Mutating an antibody Fv against a helix-turn-helix regulator

The target is a helix-turn-helix transcriptional regulator from Bacillus aquiflavi, possibly just one domain of it.

Target sequence: MRAWMKKIRINKSLTQEDIAEQCKISRSYYTHIENGTKTPTVPVAKRIANFFDCEWTIFFENERSLEGRNKKNTQKVV

Starting Fv, numbered sequentially along each chain: VH: EVQLVESGGGLVQPGGSLRLSCAASGFSISSSLIHWVRQAPGKGLEWVAVIFTKYGFTAYADSVKGRFTISADTSKNTAYLQMNSLRAEDTAVYYCARYDTKGPSGFDYWGQGTLVTVSS VL: DIQMTQSPSSLSASVGDRVTITCRASQDIESELAWYQQKPGKAPKLLIYSADNLQSGVPSRFSGSGSGTDFTLTISSLQPEDFATYYCQQLYTLAFTFGQGTKVEIK

In silico complex, binder last:
């Protein structure tokens, strides 16, 4: 579960479909990424990260990091 | 200047172990992905493993999963490849390479390689 | 894993020839493809990234094209220092797999 993505999306008052359209992916694929059941491909990771104003490498973290992740990973790492 | 230097290669018997080092200079490994790529004599390049220390991320090729462990010591700016249960097919030159997350989408710097020979 | 298949496996050419090497991915990788040059006893050198971007310091006679599944490296006028083995690599998803290589030899 990538709870940090949901928090950002809710704070922006956006649906999963809204973000999927901006990132040129299906809503279903976005949902799997947000739920943590899929790791995005590199170009999808970069498109989502640009939209969320975070580093794209955040999507390539281990399972334990996903559970502990919160708003700290949105923009200010590096 | 960006540099990567591999060390730790040598001759080892099947079933043995070796630890390779990849010492980096000119950049911090904490902000890059460090990859290991190997090349068997006369053969092509084979991706082996990656580490991104910032988030504790690692991944491995199926051919080495369970036998090889990639790690890093950011205080020494060095990545490592622990190779256990070595087989003859692991004989190769081992390169470490940098993927700069803010640069070209490719491996822009490579070390010169270290030879691992697995033979009786 | 995404399989990368290069064609041809080897070729012979003369200085001044136009050389074309192809790389096919087993699935759509958008433009996430890199090309490398490797000379005997040396590490690979990045030539092209993101299918068609020339890496800093690489001569302009090298160019890349393609997207999706089919990609091409072109050397417009082969030079003596270009006799080497060339590899493609996908950087679309892990594992970042390589093609098997194309050896470019003197005629």
């Amino acid at each position: 579960m990538r709870a940090w993505m949901k928090k950002i999306r809710i704070n922006k008052s956006l649906t999963q479909e809204d973000i999927a359209e901006q990132c040129k992916i299906s809503r279903s694929y976005y949902t799997h990424i947000e739920n943590g059941t899929k790791t995005p491909t590199v170009p999808v990771a970069k498109r989502i990260a640009n939209f969320f104003d975070c580093e794209w490498t955040i999507f390539f973290e281990n399972e334990r990091s996903l559970e502990g992740r919160n708003k700290k990973n949105t923009q200010k790492v590096v | 200047e960006v540099q990567l230097v591999e060390s730790g290669g040598g001759l080892v018997q099947p079933g043995g172990s070796l630890r390779l080092s990849c010492a980096a200079s000119g950049f911090s490994i904490s902000s890059s992905l460090i990859h290991w790529v190997r090349q068997a004599p006369g053969k092509g390049l084979e991706w082996v493993a990656v580490i991104f220390t910032k988030y504790g991320f690692t991944a491995y090729a199926d051919s080495v999963k369970g036998r090889f462990t990639i790690s890093a010591d950011t205080s020494k700016n060095t990545a490592y490849l622990q190779m256990n249960s070595l087989r003859a097919e692991d004989t190769a030159v081992y390169y470490c390479a940098r993927y700069d997350t803010k640069g070209p989408s490719g491996f822009d710097y490579w070390g010169q390689g270290t030879l691992v020979t697995v033979s009786s | 894993d995404i399989q990368m298949t290069q064609s041809p496996s080897s070729l012979s050419a003369s200085v001044g020839d136009r050389v074309t090497i192809t790389c096919r991915a087993s699935q759509d990788i958008e433009s996430e493809l890199a090309w490398y040059q490797q000379k005997p006893g040396k590490a690979p050198k990045l030539l092209i990234y993101s299918a068609d971007n020339l890496q800093s310091g690489v001569p302009s006679r090298f160019s890349g094209s393609g997207s999706g599944t089919d990609f091409t490296l072109t050397i417009s006028s082969l030079q003596p220092e270009d006799f080497a083995t060339y590899y493609c690599q996908q950087l679309y998803t892990l594992a970042f797999t390589f093609g098997q290589g194309t050896k470019v030899e003197i005629k």

All structures here are computed, so every effect on binding is a prediction rather than a measurement.

1. Q: What does VL Tyr92→Leu, in CDR-L3, do to the starting design? A: The candidate ranks far worse, so the start remains the working design. Tyr92 rests against target Thr41 and Pro43 and makes a backbone-to-backbone hydrogen bond with Val42. Leucine yields no reliable pose, suggesting that hydrophobicity alone cannot replace a flat ring lying on proline.

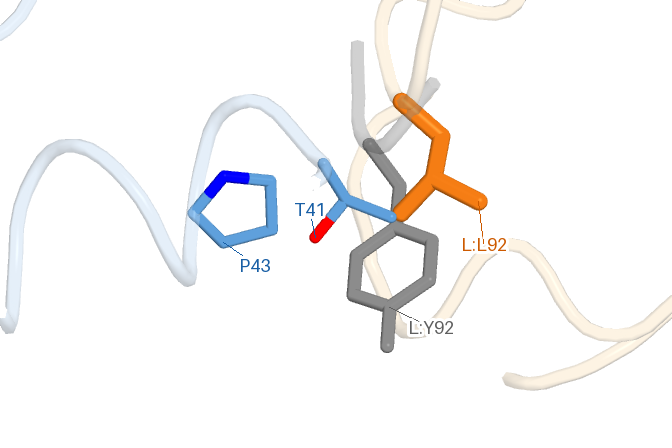
VL Tyr92→Leu beside target Thr41 and Pro43, with the old side chain gray, the new one orange and the target blue. In every panel, a dashed line is a polar contact in that particular model; the discussion ignores those that don't recur across predictions.

2. Q: And VL Tyr92→Asp? A: Predicted affinity is lower, and the placement is again uncertain. A short, charged side chain probably covers target Pro43 poorly. The contacts do not explain why it costs less than leucine.

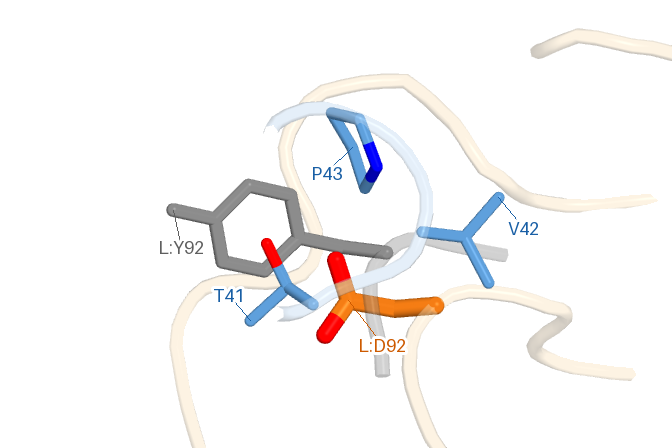
VL Tyr92→Asp with target Thr41, Val42 and Pro43.

3. Q: How does VH Tyr99→His fare in CDR-H3? A: It comes out behind in the prediction. Tyr99 lies against target Trp56, whereas the histidine candidate has no dependable pose. A smaller, more polar ring may offer tryptophan too little surface.

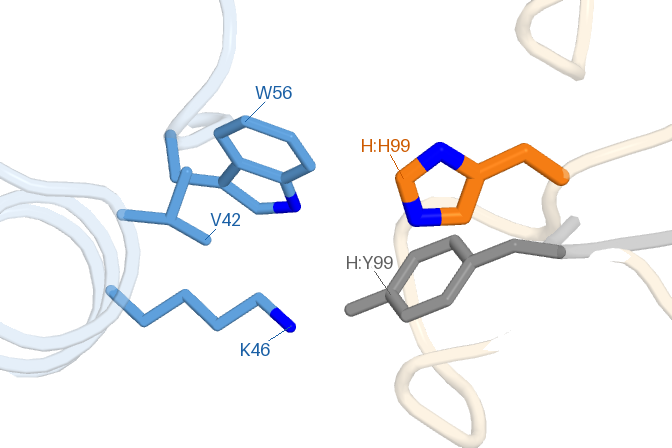
VH Tyr99→His with target Val42, Lys46 and Trp56.

4. Q: What about VL Glu30→Arg, in CDR-L1, with VL Tyr92→Trp? A: The pair ranks far lower. Glu30 touches target Pro43 and forms a salt bridge with Arg47, which another arginine would be expected to repel. With an unresolved pose and two mutations, tryptophan's own effect is unknown.

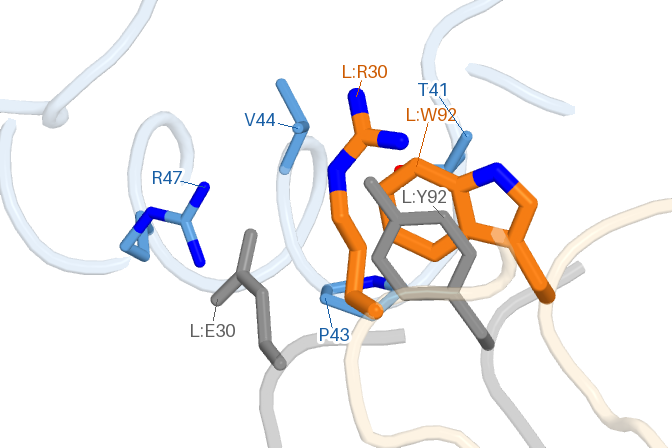
VL Glu30→Arg and Tyr92→Trp with target Thr41, Pro43 and Arg47.

5. Q: What happens with VL Glu30→Gln? A: This is expected to be a much weaker binder, with no trustworthy pose. Glutamine keeps glutamate's size but drops its charge, so the salt bridge to target Arg47 appears important.

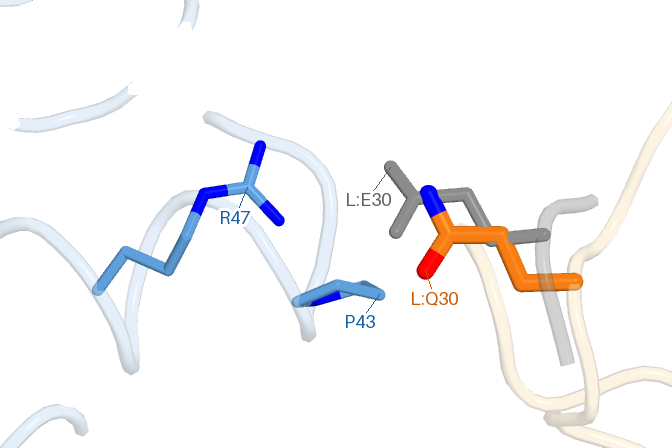
VL Glu30→Gln with target Pro43 and Arg47.

6. Q: How do VH Lys54→His and VH Tyr55→Leu fare together in CDR-H2? A: They rank about level with the working design and are not kept. Lys54's salt bridge to target Glu55 disappears. Tyr55 packs against target Thr57, Ile58 and Glu61 and has a backbone hydrogen bond to Ser65, while leucine only grazes this area. Those contacts seem dispensable, unless the mutations offset each other.

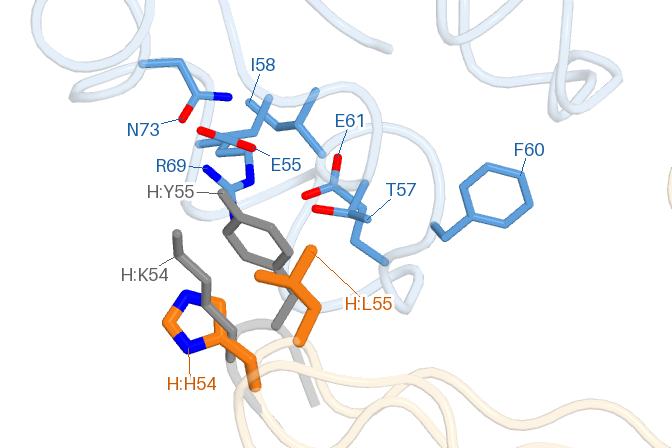
VH Lys54→His and Tyr55→Leu with target Glu55, Thr57, Ile58 and Glu61.

7. Q: What follows from VH Thr101→Tyr, in CDR-H3, plus VL Glu32→Arg, in CDR-L1? A: Predicted affinity is far lower, and the pose is uncertain. Thr101 fits against target Trp56 and Thr57, with a backbone hydrogen bond to Trp56, while Glu32 touches target Pro43. Tyrosine may crowd the first site, or arginine may be repelled by nearby target Lys46.

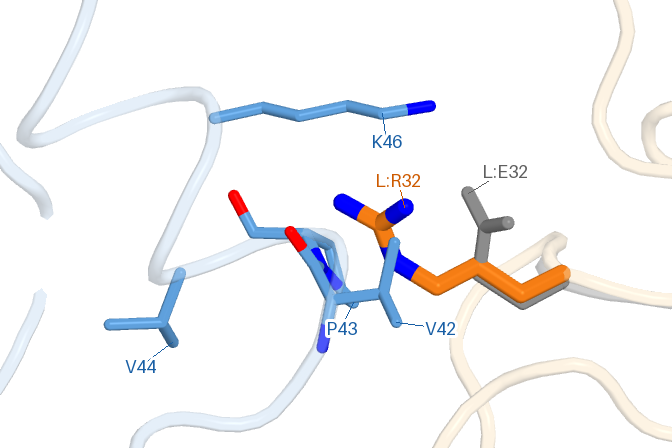
VL Glu32→Arg laid onto the earlier pose, with target Val42, Pro43 and Lys46.

8. Q: What about VH Phe52→Ser, in CDR-H2, with VL Glu32→Trp? A: The candidate falls far behind in the prediction and cannot be placed reliably. Serine removes the ring that meets target Thr57, and tryptophan adds bulk beside Pro43. Either could be responsible.

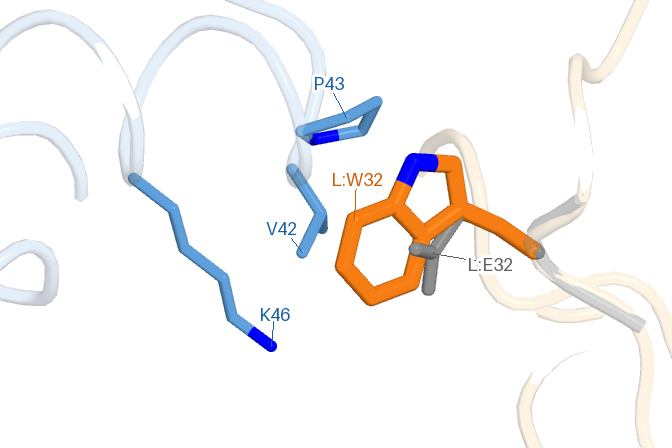
VL Glu32→Trp laid onto the earlier pose, with target Val42, Pro43 and Lys46.

9. Q: And VL Glu32→Trp with VL Tyr92→Ser? A: This too ranks far worse, with no settled pose. Both original residues contact target Pro43. Since other substitutions for Tyr92 are costly alone, serine might account for the drop whatever tryptophan does.

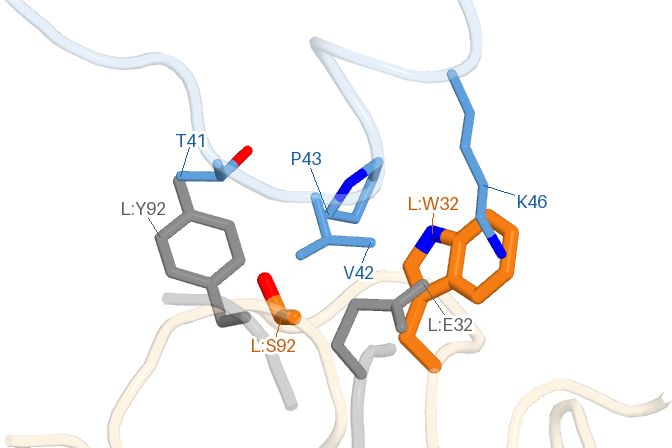
VL Glu32→Trp and Tyr92→Ser with target Thr41, Pro43 and Lys46.

10. Q: What do VH Tyr55→His and VL Leu91→Phe, in CDR-L3, do together? A: Predicted affinity is essentially unchanged, so neither is kept. His55 packs against target Thr57 and Glu61 and hydrogen-bonds to Glu61, but loses Ile58 and Ser65. Phe91, like leucine, only brushes target Val42, now also skimming Pro43. Elsewhere VH Leu33 meets target Trp56, and VH Ser105 hydrogen-bonds to target Lys46. Gains and losses may cancel.

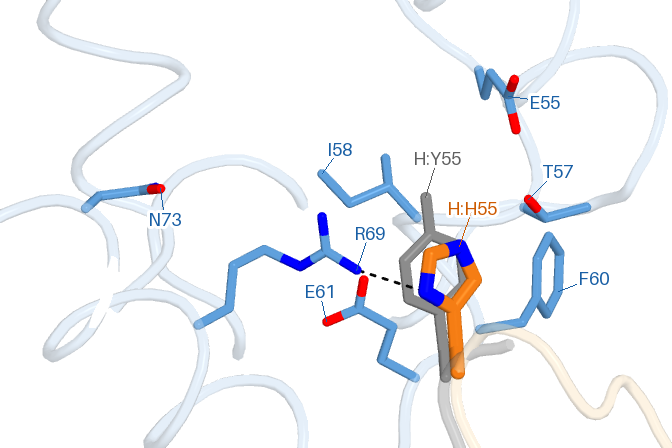
VH Tyr55→His with target Thr57, Ile58 and Glu61.

11. Q: How does VL Glu30→Leu compare? A: It ranks far lower and lacks a credible pose. Leucine could in principle cover target Pro43 but cannot pair with Arg47. Like glutamine, it points to a need for negative charge.

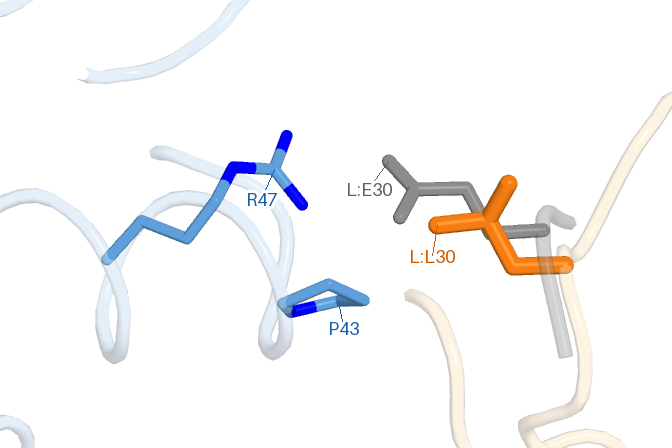
VL Glu30→Leu with target Pro43 and Arg47.

12. Q: What does VL Leu94→Phe do in CDR-L3? A: The candidate is expected to be a much stronger binder and becomes the working design. Leu94 makes no consistent contact, whereas phenylalanine packs against target Phe60. The longer, flat side chain apparently reaches an aromatic surface that leucine misses, and this mutation alone delivers the gain.

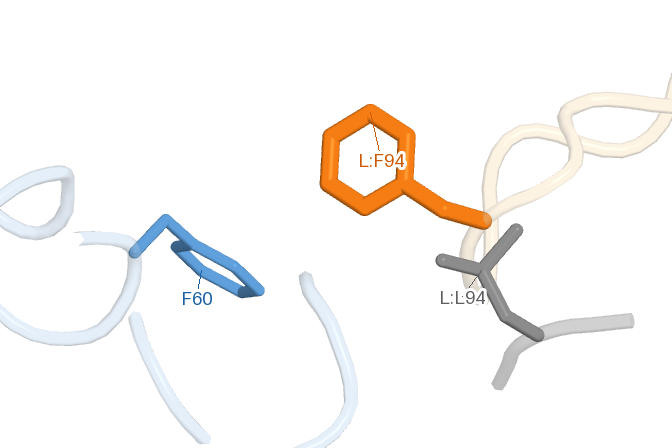
VL Leu94→Phe with target Phe60.

13. Q: What about VH Tyr55→Arg with VL Asn53→Ser, in CDR-L2? A: The pair ranks higher, and both join the working design. Arginine keeps the packing against target Thr57, Ile58 and Glu61, gives up the Ser65 hydrogen bond and forms a salt bridge with target Glu55. VL position 53 has no lasting contact either way. Charge pairing is the likelier cause, though arginine is not tested alone and the pose shifts.

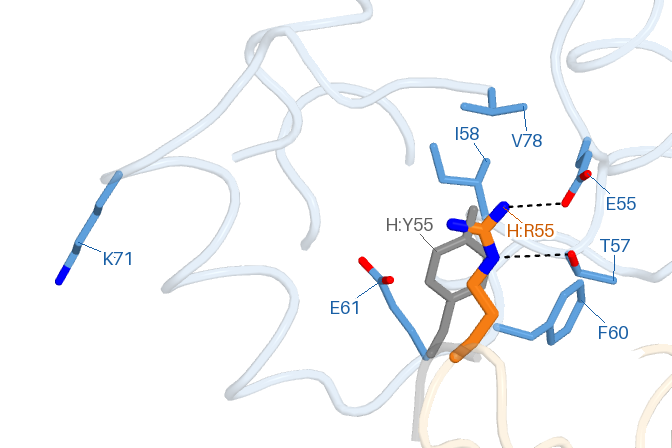
VH Tyr55→Arg with target Glu55, Thr57, Ile58 and Glu61.

14. Q: How do VH Phe52→Ile and VH Phe57→Tyr fare in CDR-H2? A: They come out ahead in the prediction and are carried forward. Ile52 keeps target Thr57 and adds Phe60, while Tyr57 retains the packing on target Phe60 and Glu61. VH Leu33 also engages target Trp56. In exchange, VH Lys54 loses its salt bridge, VH Arg55 leaves target Glu61, and VH Thr101 leaves target Thr57. Added hydrophobic packing may outweigh these losses, but neither mutation can be credited separately.

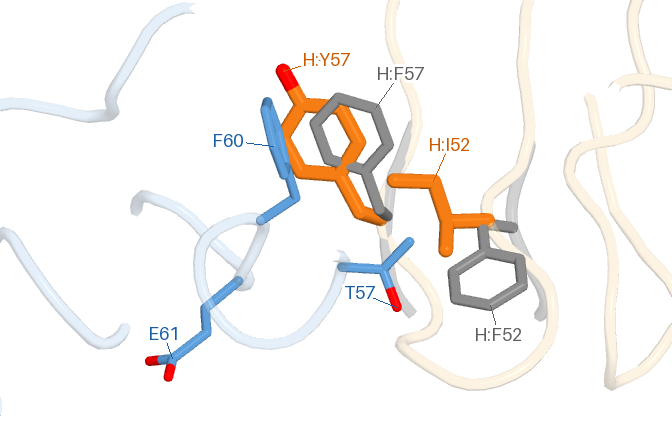
VH Phe52→Ile and Phe57→Tyr with target Thr57, Phe60 and Glu61.

15. Q: What is the effect of VL Glu30→Asp? A: It ranks worse, so glutamate stays. Aspartate preserves the salt bridge to target Arg47 but loses contact with Pro43. Glutamate's extra methylene apparently lets one residue do both jobs.

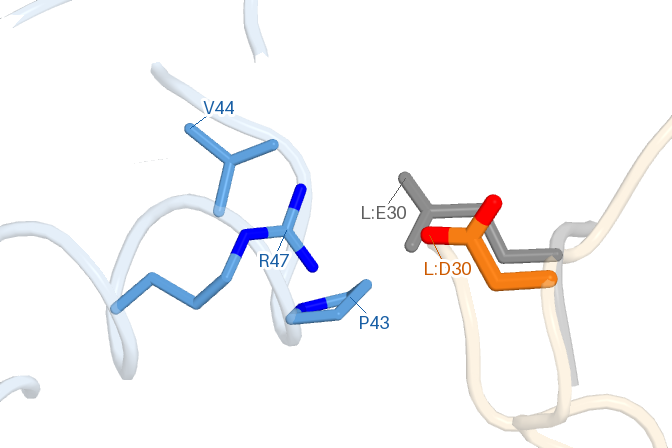
VL Glu30→Asp with target Pro43 and Arg47.

16. Q: What about VH Ser105→Ile, in CDR-H3, with VL Glu30→Arg? A: Predicted affinity is much lower. Isoleucine, like serine, only skims target Lys46. Arg30 loses the Pro43 contact and replaces the salt bridge with a positive charge near target Arg47. That is the probable cause, given the other results at VL position 30.

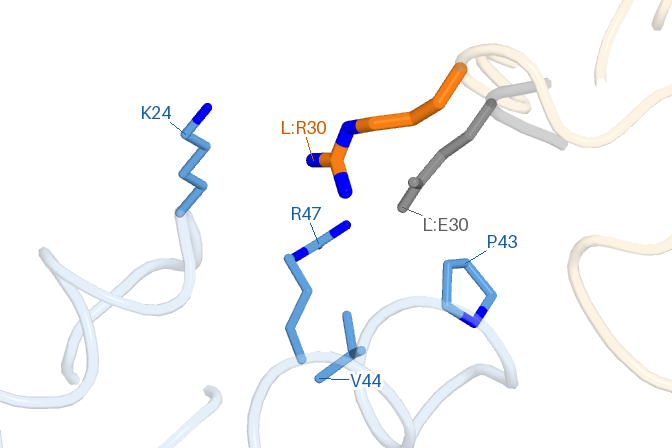
VL Glu30→Arg with target Pro43, Val44 and Arg47.

17. Q: And VH Ile52→Trp with VL Leu91→Trp? A: The candidate ranks far below the working design, and its pose is unreliable. Ile52 sits against target Thr57 and Phe60, while Leu91 lightly touches target Val42. Tryptophan may be too bulky at either site or both.

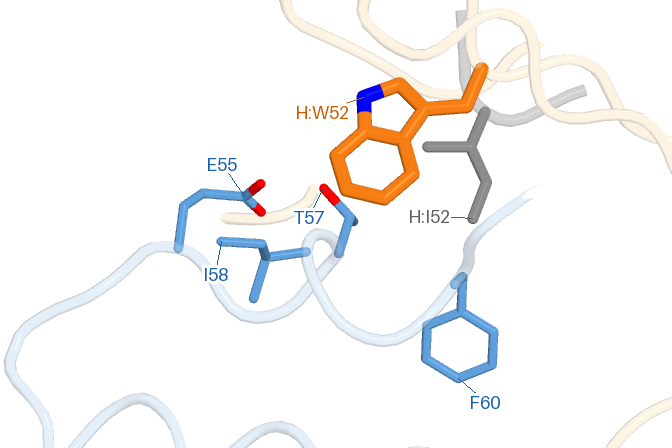
VH Ile52→Trp laid onto the earlier pose, with target Thr57, Ile58 and Phe60.

The best design overall is candidate 14, carrying VH Phe52→Ile, Tyr55→Arg and Phe57→Tyr with VL Asn53→Ser and Leu94→Phe. It ranks far better than the start, and its interface is modelled with confidence.

Final sequence: VH: EVQLVESGGGLVQPGGSLRLSCAASGFSISSSLIHWVRQAPGKGLEWVAVIITKRGYTAYADSVKGRFTISADTSKNTAYLQMNSLRAEDTAVYYCARYDTKGPSGFDYWGQGTLVTVSS VL: DIQMTQSPSSLSASVGDRVTITCRASQDIESELAWYQQKPGKAPKLLIYSADSLQSGVPSRFSGSGSGTDFTLTISSLQPEDFATYYCQQLYTFAFTFGQGTKVEIK

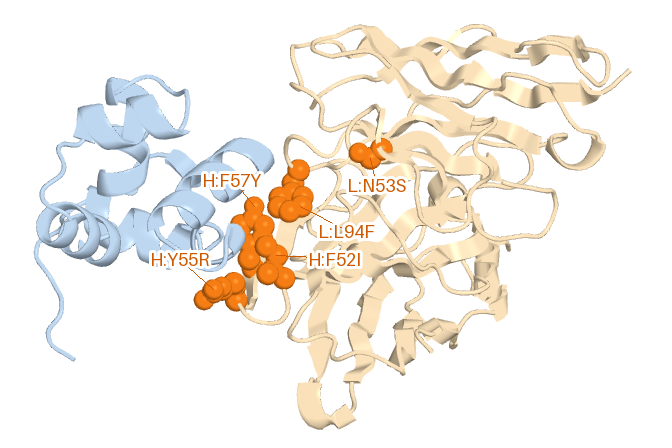
The final complex, with the target pale blue, the binder pale orange and side chains that differ from the start as orange spheres.

Around the target helix bearing Val42, Pro43 and Arg47, the predictions favor the starting residues. VL Glu30 supplies both negative charge for Arg47 and the length to touch Pro43. VL Tyr92 covers target Thr41 and Pro43, with VL Glu32 also on Pro43 and VL Phe96 on Val42.

At target Trp56 and the loop residue Phe60, they favor hydrophobic and aromatic packing. VH Leu33, Tyr99 and Thr101 surround Trp56, and Tyr99 also hydrogen-bonds to target Lys46. Phe60 is met by VH Ile52, VH Tyr57 and VL Phe94, the clearest single gain. VH position 55 seems more tolerant, with arginine pairing with target Glu55 and hydrogen-bonding to target Thr57.

The predictions argue against neutralizing, reversing or shortening VL Glu30, and against smaller residues at VL Tyr92 or VH Tyr99. Bulky replacements at VL positions 32 or 91 and VH positions 52 or 101 also call for caution, though that evidence comes only from paired mutations and phenylalanine appears tolerated at VL 91.